Side-chain replacements in a nanobody modelled against a DUF4258 protein

The target was a bacterial DUF4258 domain-containing protein.

Target sequence: MAAETIDMRDDVTDKYGNLVYLTDERWDHIIEGHGILNGHRAEILSTVRSGKRRRSPYHPEIFFYKKTFRHLKGRLQKIEVVVAFHWQGDKSNNFIVTAYPA

Starting nanobody, numbered sequentially along the chain: QVQLVESGGGLVQAGGSLRLSCAASGYTISTYVHGWFRQAPGKEREGVAAMNGLGNRTLYADSVKGRFTISRDKGKNTVYLQMDSLKPEDTATYYCAARDSSVSRRGFTHWGQGTQVTVSS

Predicted structure:
């Protein structure tokens, strides 16, 4: 039987209190470009939750989160996640754009 | 091996309630997206409700919003669908489905056998 689809998103809060989300569409985009990350959605979310954050020097709305995963192999030991920070009125709209081994 | 077993279906009068259960085995439900789907005779299967792997986001079809509630009990490794204010148009075979949220495919890969819900007017 062909599989049914329902698009979901995962919400995480970083250590600064910001709500950041990952949609299934962005997840598909990430693994299309970085297949090594397939199976590692939890590590991407963990990187935003507790990783080190730095602001892009070129795009003020872009932040990078980086985290080390000592129990993973090779390139997967360091994952960087790109998050766009936006506001829509009083409400933030912060989402994971992409991720890759760093 | 992953298995999903639905139960709790039956015959109920319009306005009544039923609670469907989906007993999961072969995996820990906290890392999977779960959905409830239904299919009436002669119609395509449609999504009814879903819960993300973290358990903090839910979605509902417009036709069931406010009447149906998806939930889970991690201790029993079971997903539920509470169906209140049932209508004859809710009559269908209901399926529990799951997919691993950590892989690329958005399609549901694990399906139960289904349980019949019949709502009489």
């Amino acid at each position: 039987m062909a599989a049914e689809t329902i698009d979901m998103r995962d919400d995480v809060t970083d250590k600064y209190g910001n709500l950041v989300y990952l949609t299934d569409e962005r997840w598909d985009h990430i693994i299309e470009g970085h297949g090594i990350l397939n199976g590692h959605r939890a590590e991407i979310l963990s990187t935003v939750r507790s990783g080190k954050r730095r602001r892009s020097p070129y795009h003020p709305e872009i932040f990078f989160y980086k985290k080390t995963f000592r129990h993973l192999k090779g390139r997967l030991q360091k994952i960087e996640v790109v998050v766009a920070f936006h506001w829509q009125g009083d409400k933030s709209n912060n989402f994971i754009v992409t991720a890759y081994p760093a | 091996q992953v298995q999903l077993v639905e139960s709790g279906g039956g015959l109920v009068q319009a306005g009544g309630s039923l609670r469907l259960s989906c007993a999961a085995s072969g995996y820990t439900i906290s890392t999977y997206v779960h959905g409830w789907f239904r299919q009436a005779p002669g119609k395509e299967r449609e999504g009814v409700a879903a819960m993300n792997g973290l358990g903090n986001r839910t979605l509902y079809a417009d036709s069931v919003k406010g009447r149906f509630t998806i939930s889970r009990d991690k201790g029993k490794n079971t997903v539920y669908l509470q169906m209140d204010s049932l209508k004859p148009e809710d009559t269908a075979t209901y399926y529990c489905a799951a997919r691993d949220s950590s892989v690329s495919r958005r399609g549901f890969t694990h399906w139960g056998q289904g349980t019949q819900v019949t709502v009489s007017s």

All structures were computed rather than measured, and every statement about binding is a prediction drawn from a modelled interface.

The first variant, G53S/R57Q/R106N, had a negative predicted effect. In the parent sequence, G53 in CDR2 grazed target D10, R57 formed a salt bridge with target D11, and R106 in CDR3 paired with target D7 and D28. The variant could not be placed reliably. Removing these salt bridges may have contributed, but no replacement was isolated.

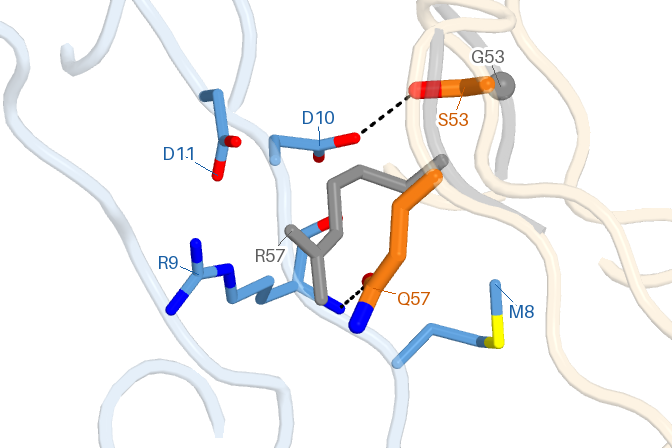
R57Q and G53S near target M8, R9, D10 and D11, with old side chains in gray, new ones in orange and target residues in blue. Dashes in these pictures mark polar contacts in a single prediction; only those that persist from model to model count as bonds in the text.

For N52S/S102Y/R106E, the predicted effect was negative, and the binding mode was uncertain. N52 had hydrogen-bonded to target D10 and the R9 backbone, while S102 had made a backbone hydrogen bond with target G39. Placing glutamate where R106 had faced target D7 and D28 plausibly introduced repulsion, although the other replacements may also have mattered.

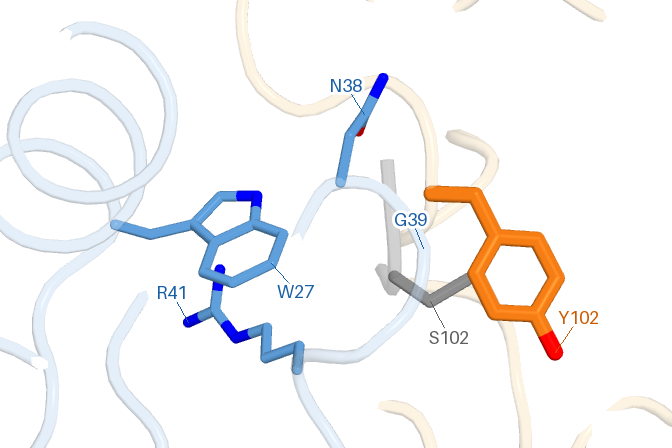
S102Y laid onto the parent's pose, with target W27, N38, G39 and R41.

N56D in CDR2 gave a negative predicted effect. The asparagine had only brushed target D11, and the aspartate variant had no dependable pose. A new negative charge beside D11 may have been repelled.

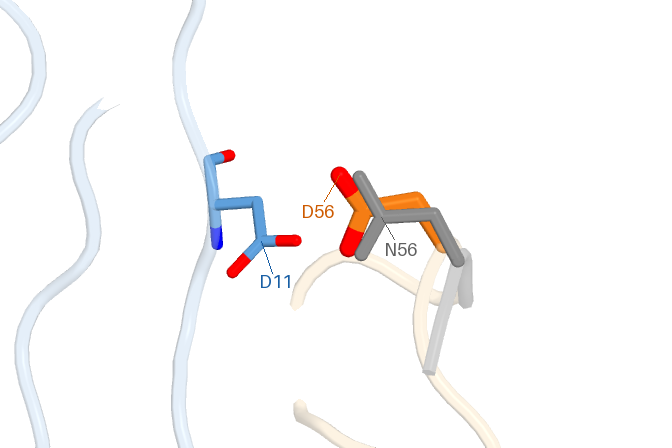
N56D beside target D11.

The predicted effect of S104A in CDR3 was positive. Alanine kept the serine's contact with target I31 but lost a backbone hydrogen bond to target N38, while binder S101 gained contacts with target W27 and R41. A methyl group probably suited the nonpolar I31 better than a hydroxyl. This variant became the parent sequence.

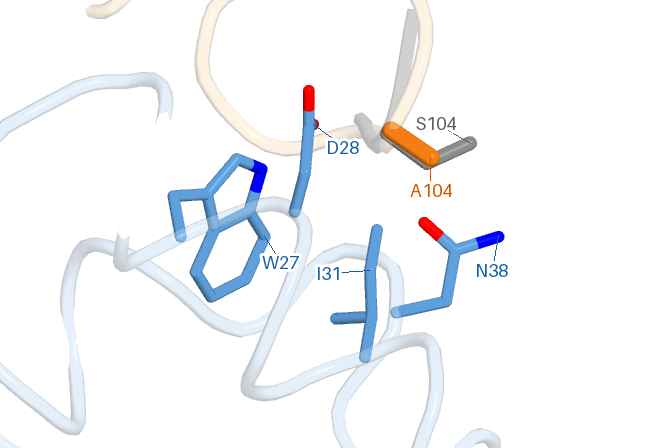
S104A among target W27, D28, I31 and N38.

S101I had a strongly negative predicted effect. The serine had rested against target R41 and made backbone hydrogen bonds with target W27 and R41. With isoleucine no reliable complex emerged, suggesting little room for a branched, nonpolar side chain.

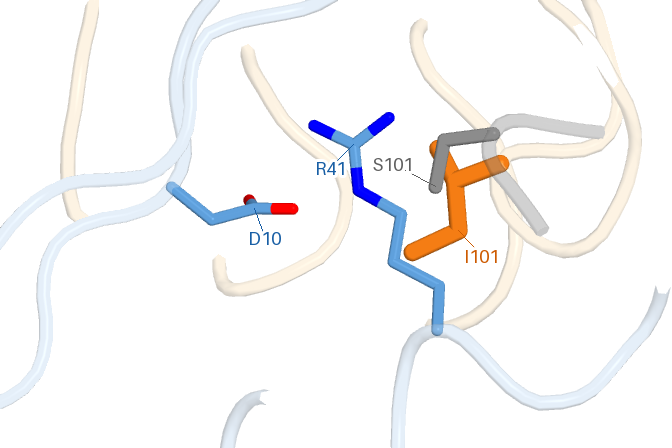
S101I with target D10 and R41.

With S101V the predicted effect was strongly negative, and the pose was again unresolved. Valine is smaller than isoleucine but also branches next to the backbone, so either may have disturbed the loop shape that held serine against target W27 and R41.

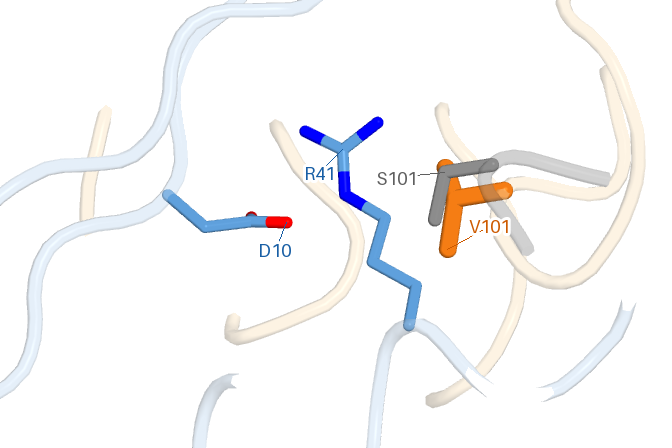
S101V with target D10 and R41.

Combining R99S/V103P/F108Y in CDR3 produced a large negative predicted effect. R99 had bonded to the target I6 backbone and formed a salt bridge with target D24, V103 had made a backbone hydrogen bond to target W27, and F108 had lain against target I6. Serine lacks arginine's reach and charge, and proline constrains the backbone, but the unreliable model could not separate the causes.

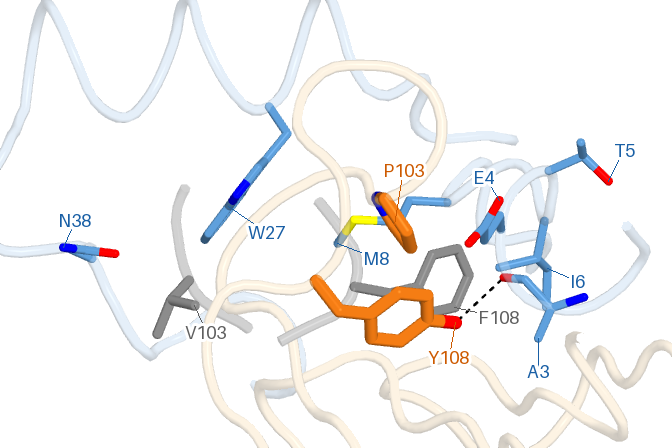
F108Y and V103P with target A3 to I6, M8, W27 and N38.

M51W in CDR2 had a strongly negative predicted effect and left the binding mode undetermined. Methionine had made only marginal contact with target M8, so the contacts did not explain the result. The bulky ring may have distorted the nanobody itself.

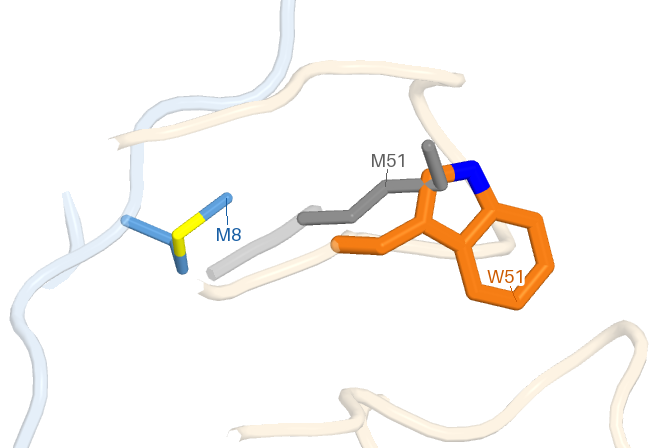
M51W near target M8.

The predicted effect of V103K was neutral, and the parent sequence was retained. Lysine kept valine's backbone hydrogen bond to target W27, an interaction that needs no particular side chain. Contacts of binder F37 with target E4 and binder S101 with target R41 were lost without evident cost.

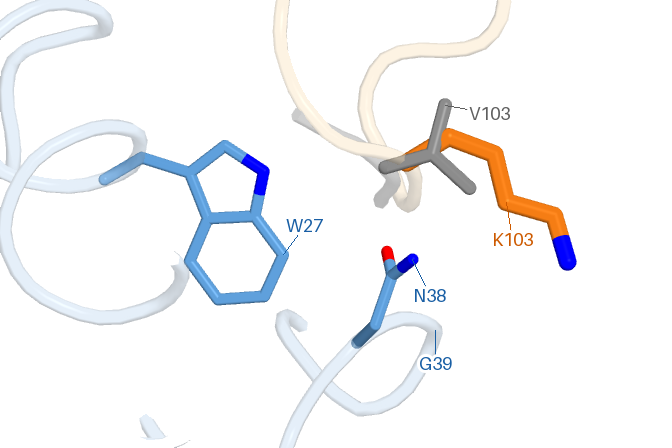
V103K with target W27, N38 and G39.

R57W yielded a positive predicted effect. Arginine had paired with target D11 but also sat close to the like charge of target R9. Tryptophan gave up the salt bridge and lay against target M8 and R9, so relief of repulsion and added nonpolar contact may have outweighed that loss. Binder A50 also reached target M8, and the backbone bond from position 104 to target N38 returned. The replacement was carried forward.

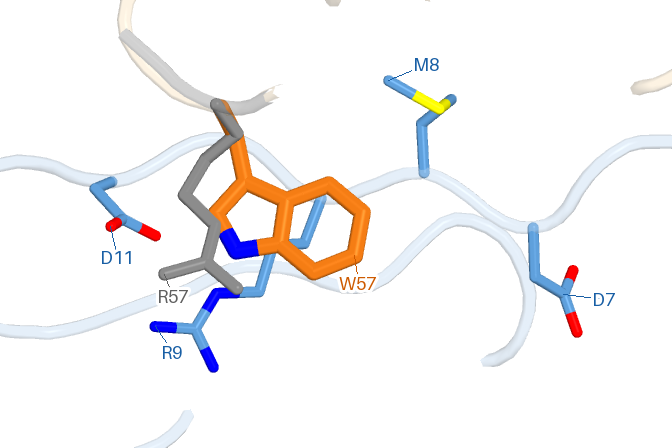
R57W with target D7, M8, R9 and D11.

For W57L/V103Y/R105G, the predicted effect was positive. Leucine contacted target R9 and D11, where tryptophan had contacted M8 and R9. Tyrosine kept the backbone bond to target W27 and, unlike valine, reached target N38 and G39. R105 had formed salt bridges with target D7 and D28 in the parent model; glycine instead made a backbone hydrogen bond to D28, and binder R106 paired with both aspartates. One arginine therefore appeared sufficient there. The credit could not be divided, and all three replacements entered the parent sequence.

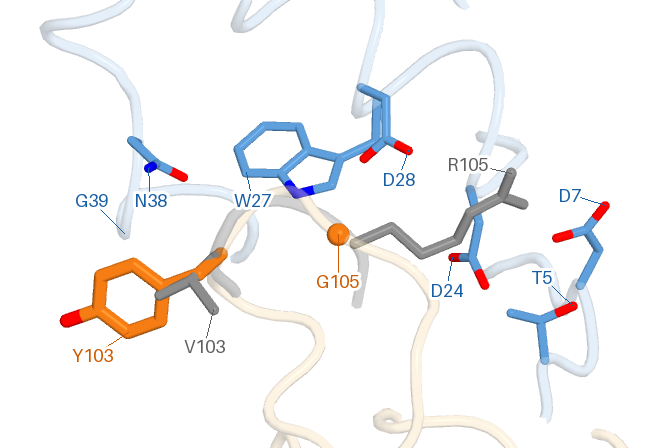
V103Y and R105G with target T5, D7, D24, W27, D28, N38 and G39.

L57Q was neutral in its predicted effect and was not adopted. Glutamine exchanged leucine's contacts with target R9 and D11 for contact with target M8 and a hydrogen bond to the R9 backbone. The position seemed to accept uncharged side chains of either polarity.

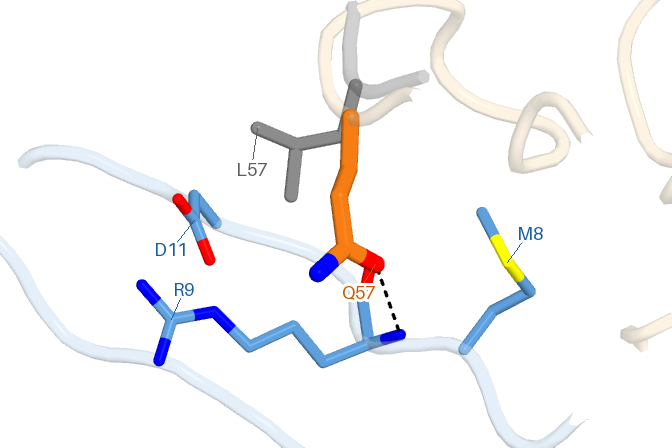
L57Q with target M8, R9 and D11.

R99I had a large negative predicted effect, and the complex could no longer be modelled with confidence. Isoleucine can reproduce neither arginine's salt bridge with target D24 nor its hydrogen bond to the target I6 backbone. This single replacement suggested that R99 was an anchor.

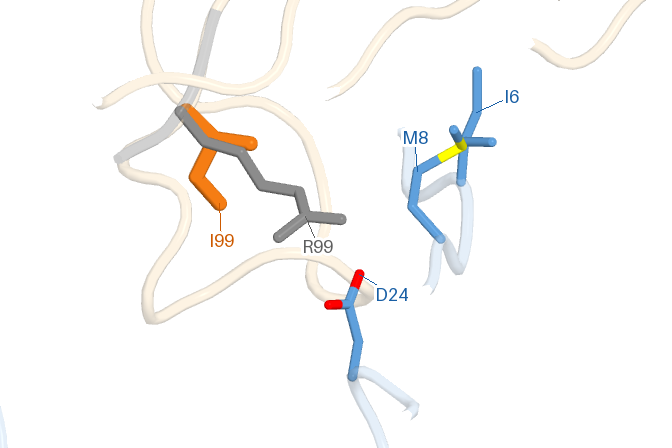
R99I laid onto the parent's pose, with target I6, M8 and D24.

The predicted effect of T28S/L57Q/F108W was neutral, leaving the parent sequence unchanged. Position 28 in CDR1 made no consistent target contact with either residue, and Q57 behaved as it had alone. F108 had lain against target T5 and I6, with a backbone hydrogen bond to target E4. Tryptophan lost T5 but contacted E4 and I6 and still bonded to the E4 backbone, so a larger ring appeared tolerable.

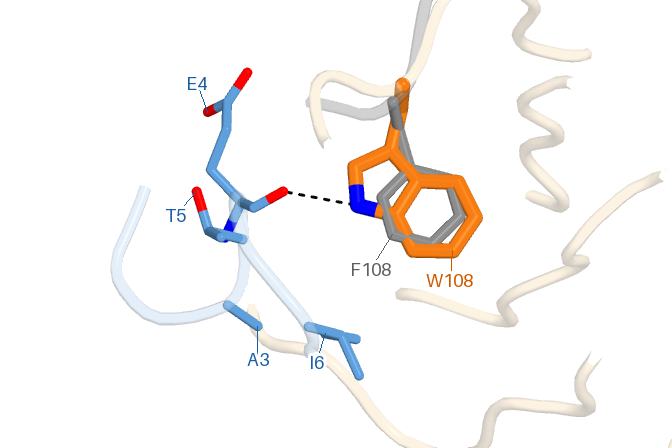
F108W with target A3, E4, T5 and I6.

F108Y alone gave a negative predicted effect. Tyrosine kept the contact with target I6 but lost both T5 and the backbone bond to E4. Since tryptophan had been accommodated, the placement of the hydroxyl was a likelier cause than size.

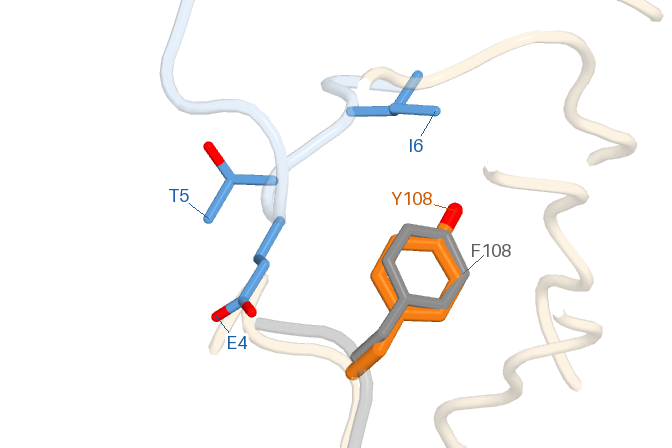
F108Y with target E4, T5 and I6.

For R106H, the predicted effect was negative. Histidine still touched target T5 and D24, but lost target E25 and replaced the salt bridges to target D7 and D28 with hydrogen bonds. A shorter, largely uncharged side chain probably complemented this acidic patch less well, consistent with the earlier variants containing N106 or E106.

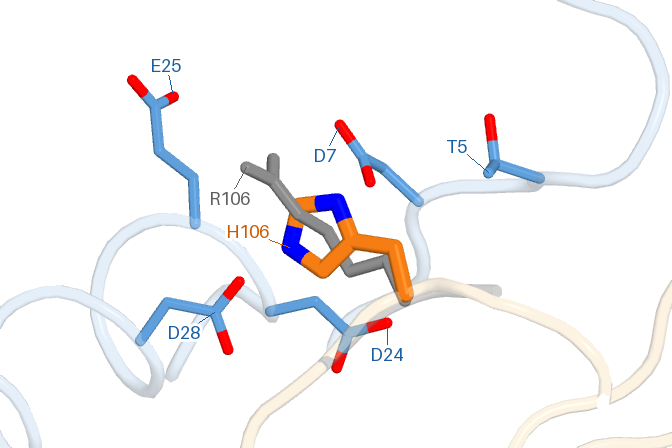
R106H with target T5, D7, D24, E25 and D28.

Y103F had a neutral predicted effect and was not retained. Phenylalanine preserved the backbone bond to target W27 and the contacts with target N38 and G39, implying that the hydroxyl contributed little.

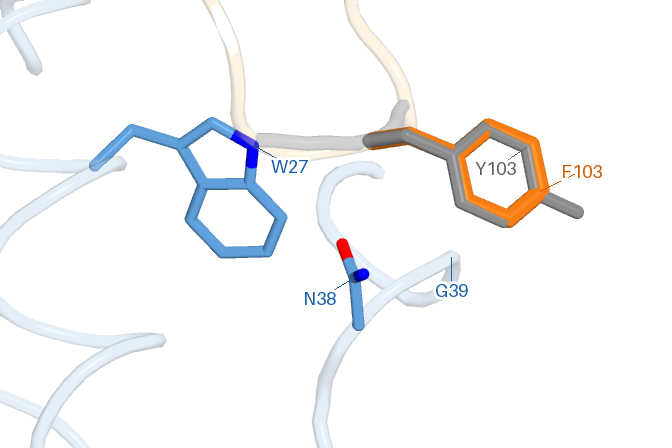
Y103F with target W27, N38 and G39.

The best design overall carried R57L/V103Y/S104A/R105G. Its predicted binding was far better than that of the starting nanobody, although the modelled interface was only moderately confident.

Final sequence: QVQLVESGGGLVQAGGSLRLSCAASGYTISTYVHGWFRQAPGKEREGVAAMNGLGNLTLYADSVKGRFTISRDKGKNTVYLQMDSLKPEDTATYYCAARDSSYAGRGFTHWGQGTQVTVSS

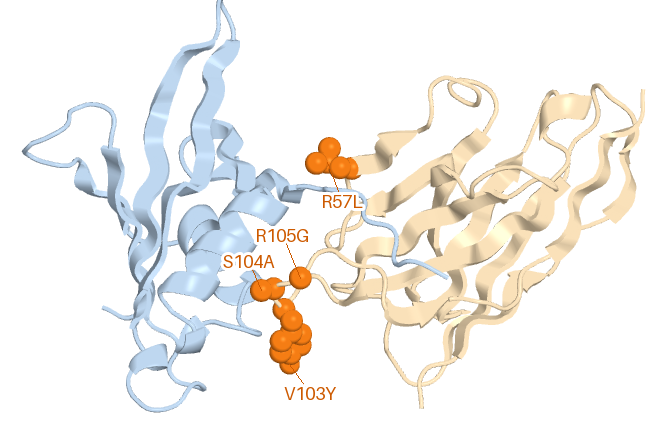
The final complex, with the target in pale blue, the binder in pale orange and side chains differing from the start as orange spheres.

Against this target, the predictions favored arginines at binder positions 99 and 106, facing the acidic target residues D24, D7 and D28. Nonpolar binder residues V33, F37, A50, L59 and F108 covered target I6 and M8, while N52 hydrogen-bonded to target R9 and D10; of these, only position 108 was varied alone, and it preferred phenylalanine to tyrosine. The CDR3 stretch from 101 to 105 met target W27, D28, N38 and G39 largely through backbone hydrogen bonds. It was best served by serine at 101 and alanine at 104 beside target I31, and accommodated an aromatic ring at 103 and glycine at 105. Position 57, next to target R9, favored an uncharged side chain. The predictions argued against removing either anchoring arginine, placing branched nonpolar residues at 101, introducing tryptophan at 51, or adding negative charge at 56 beside target D11.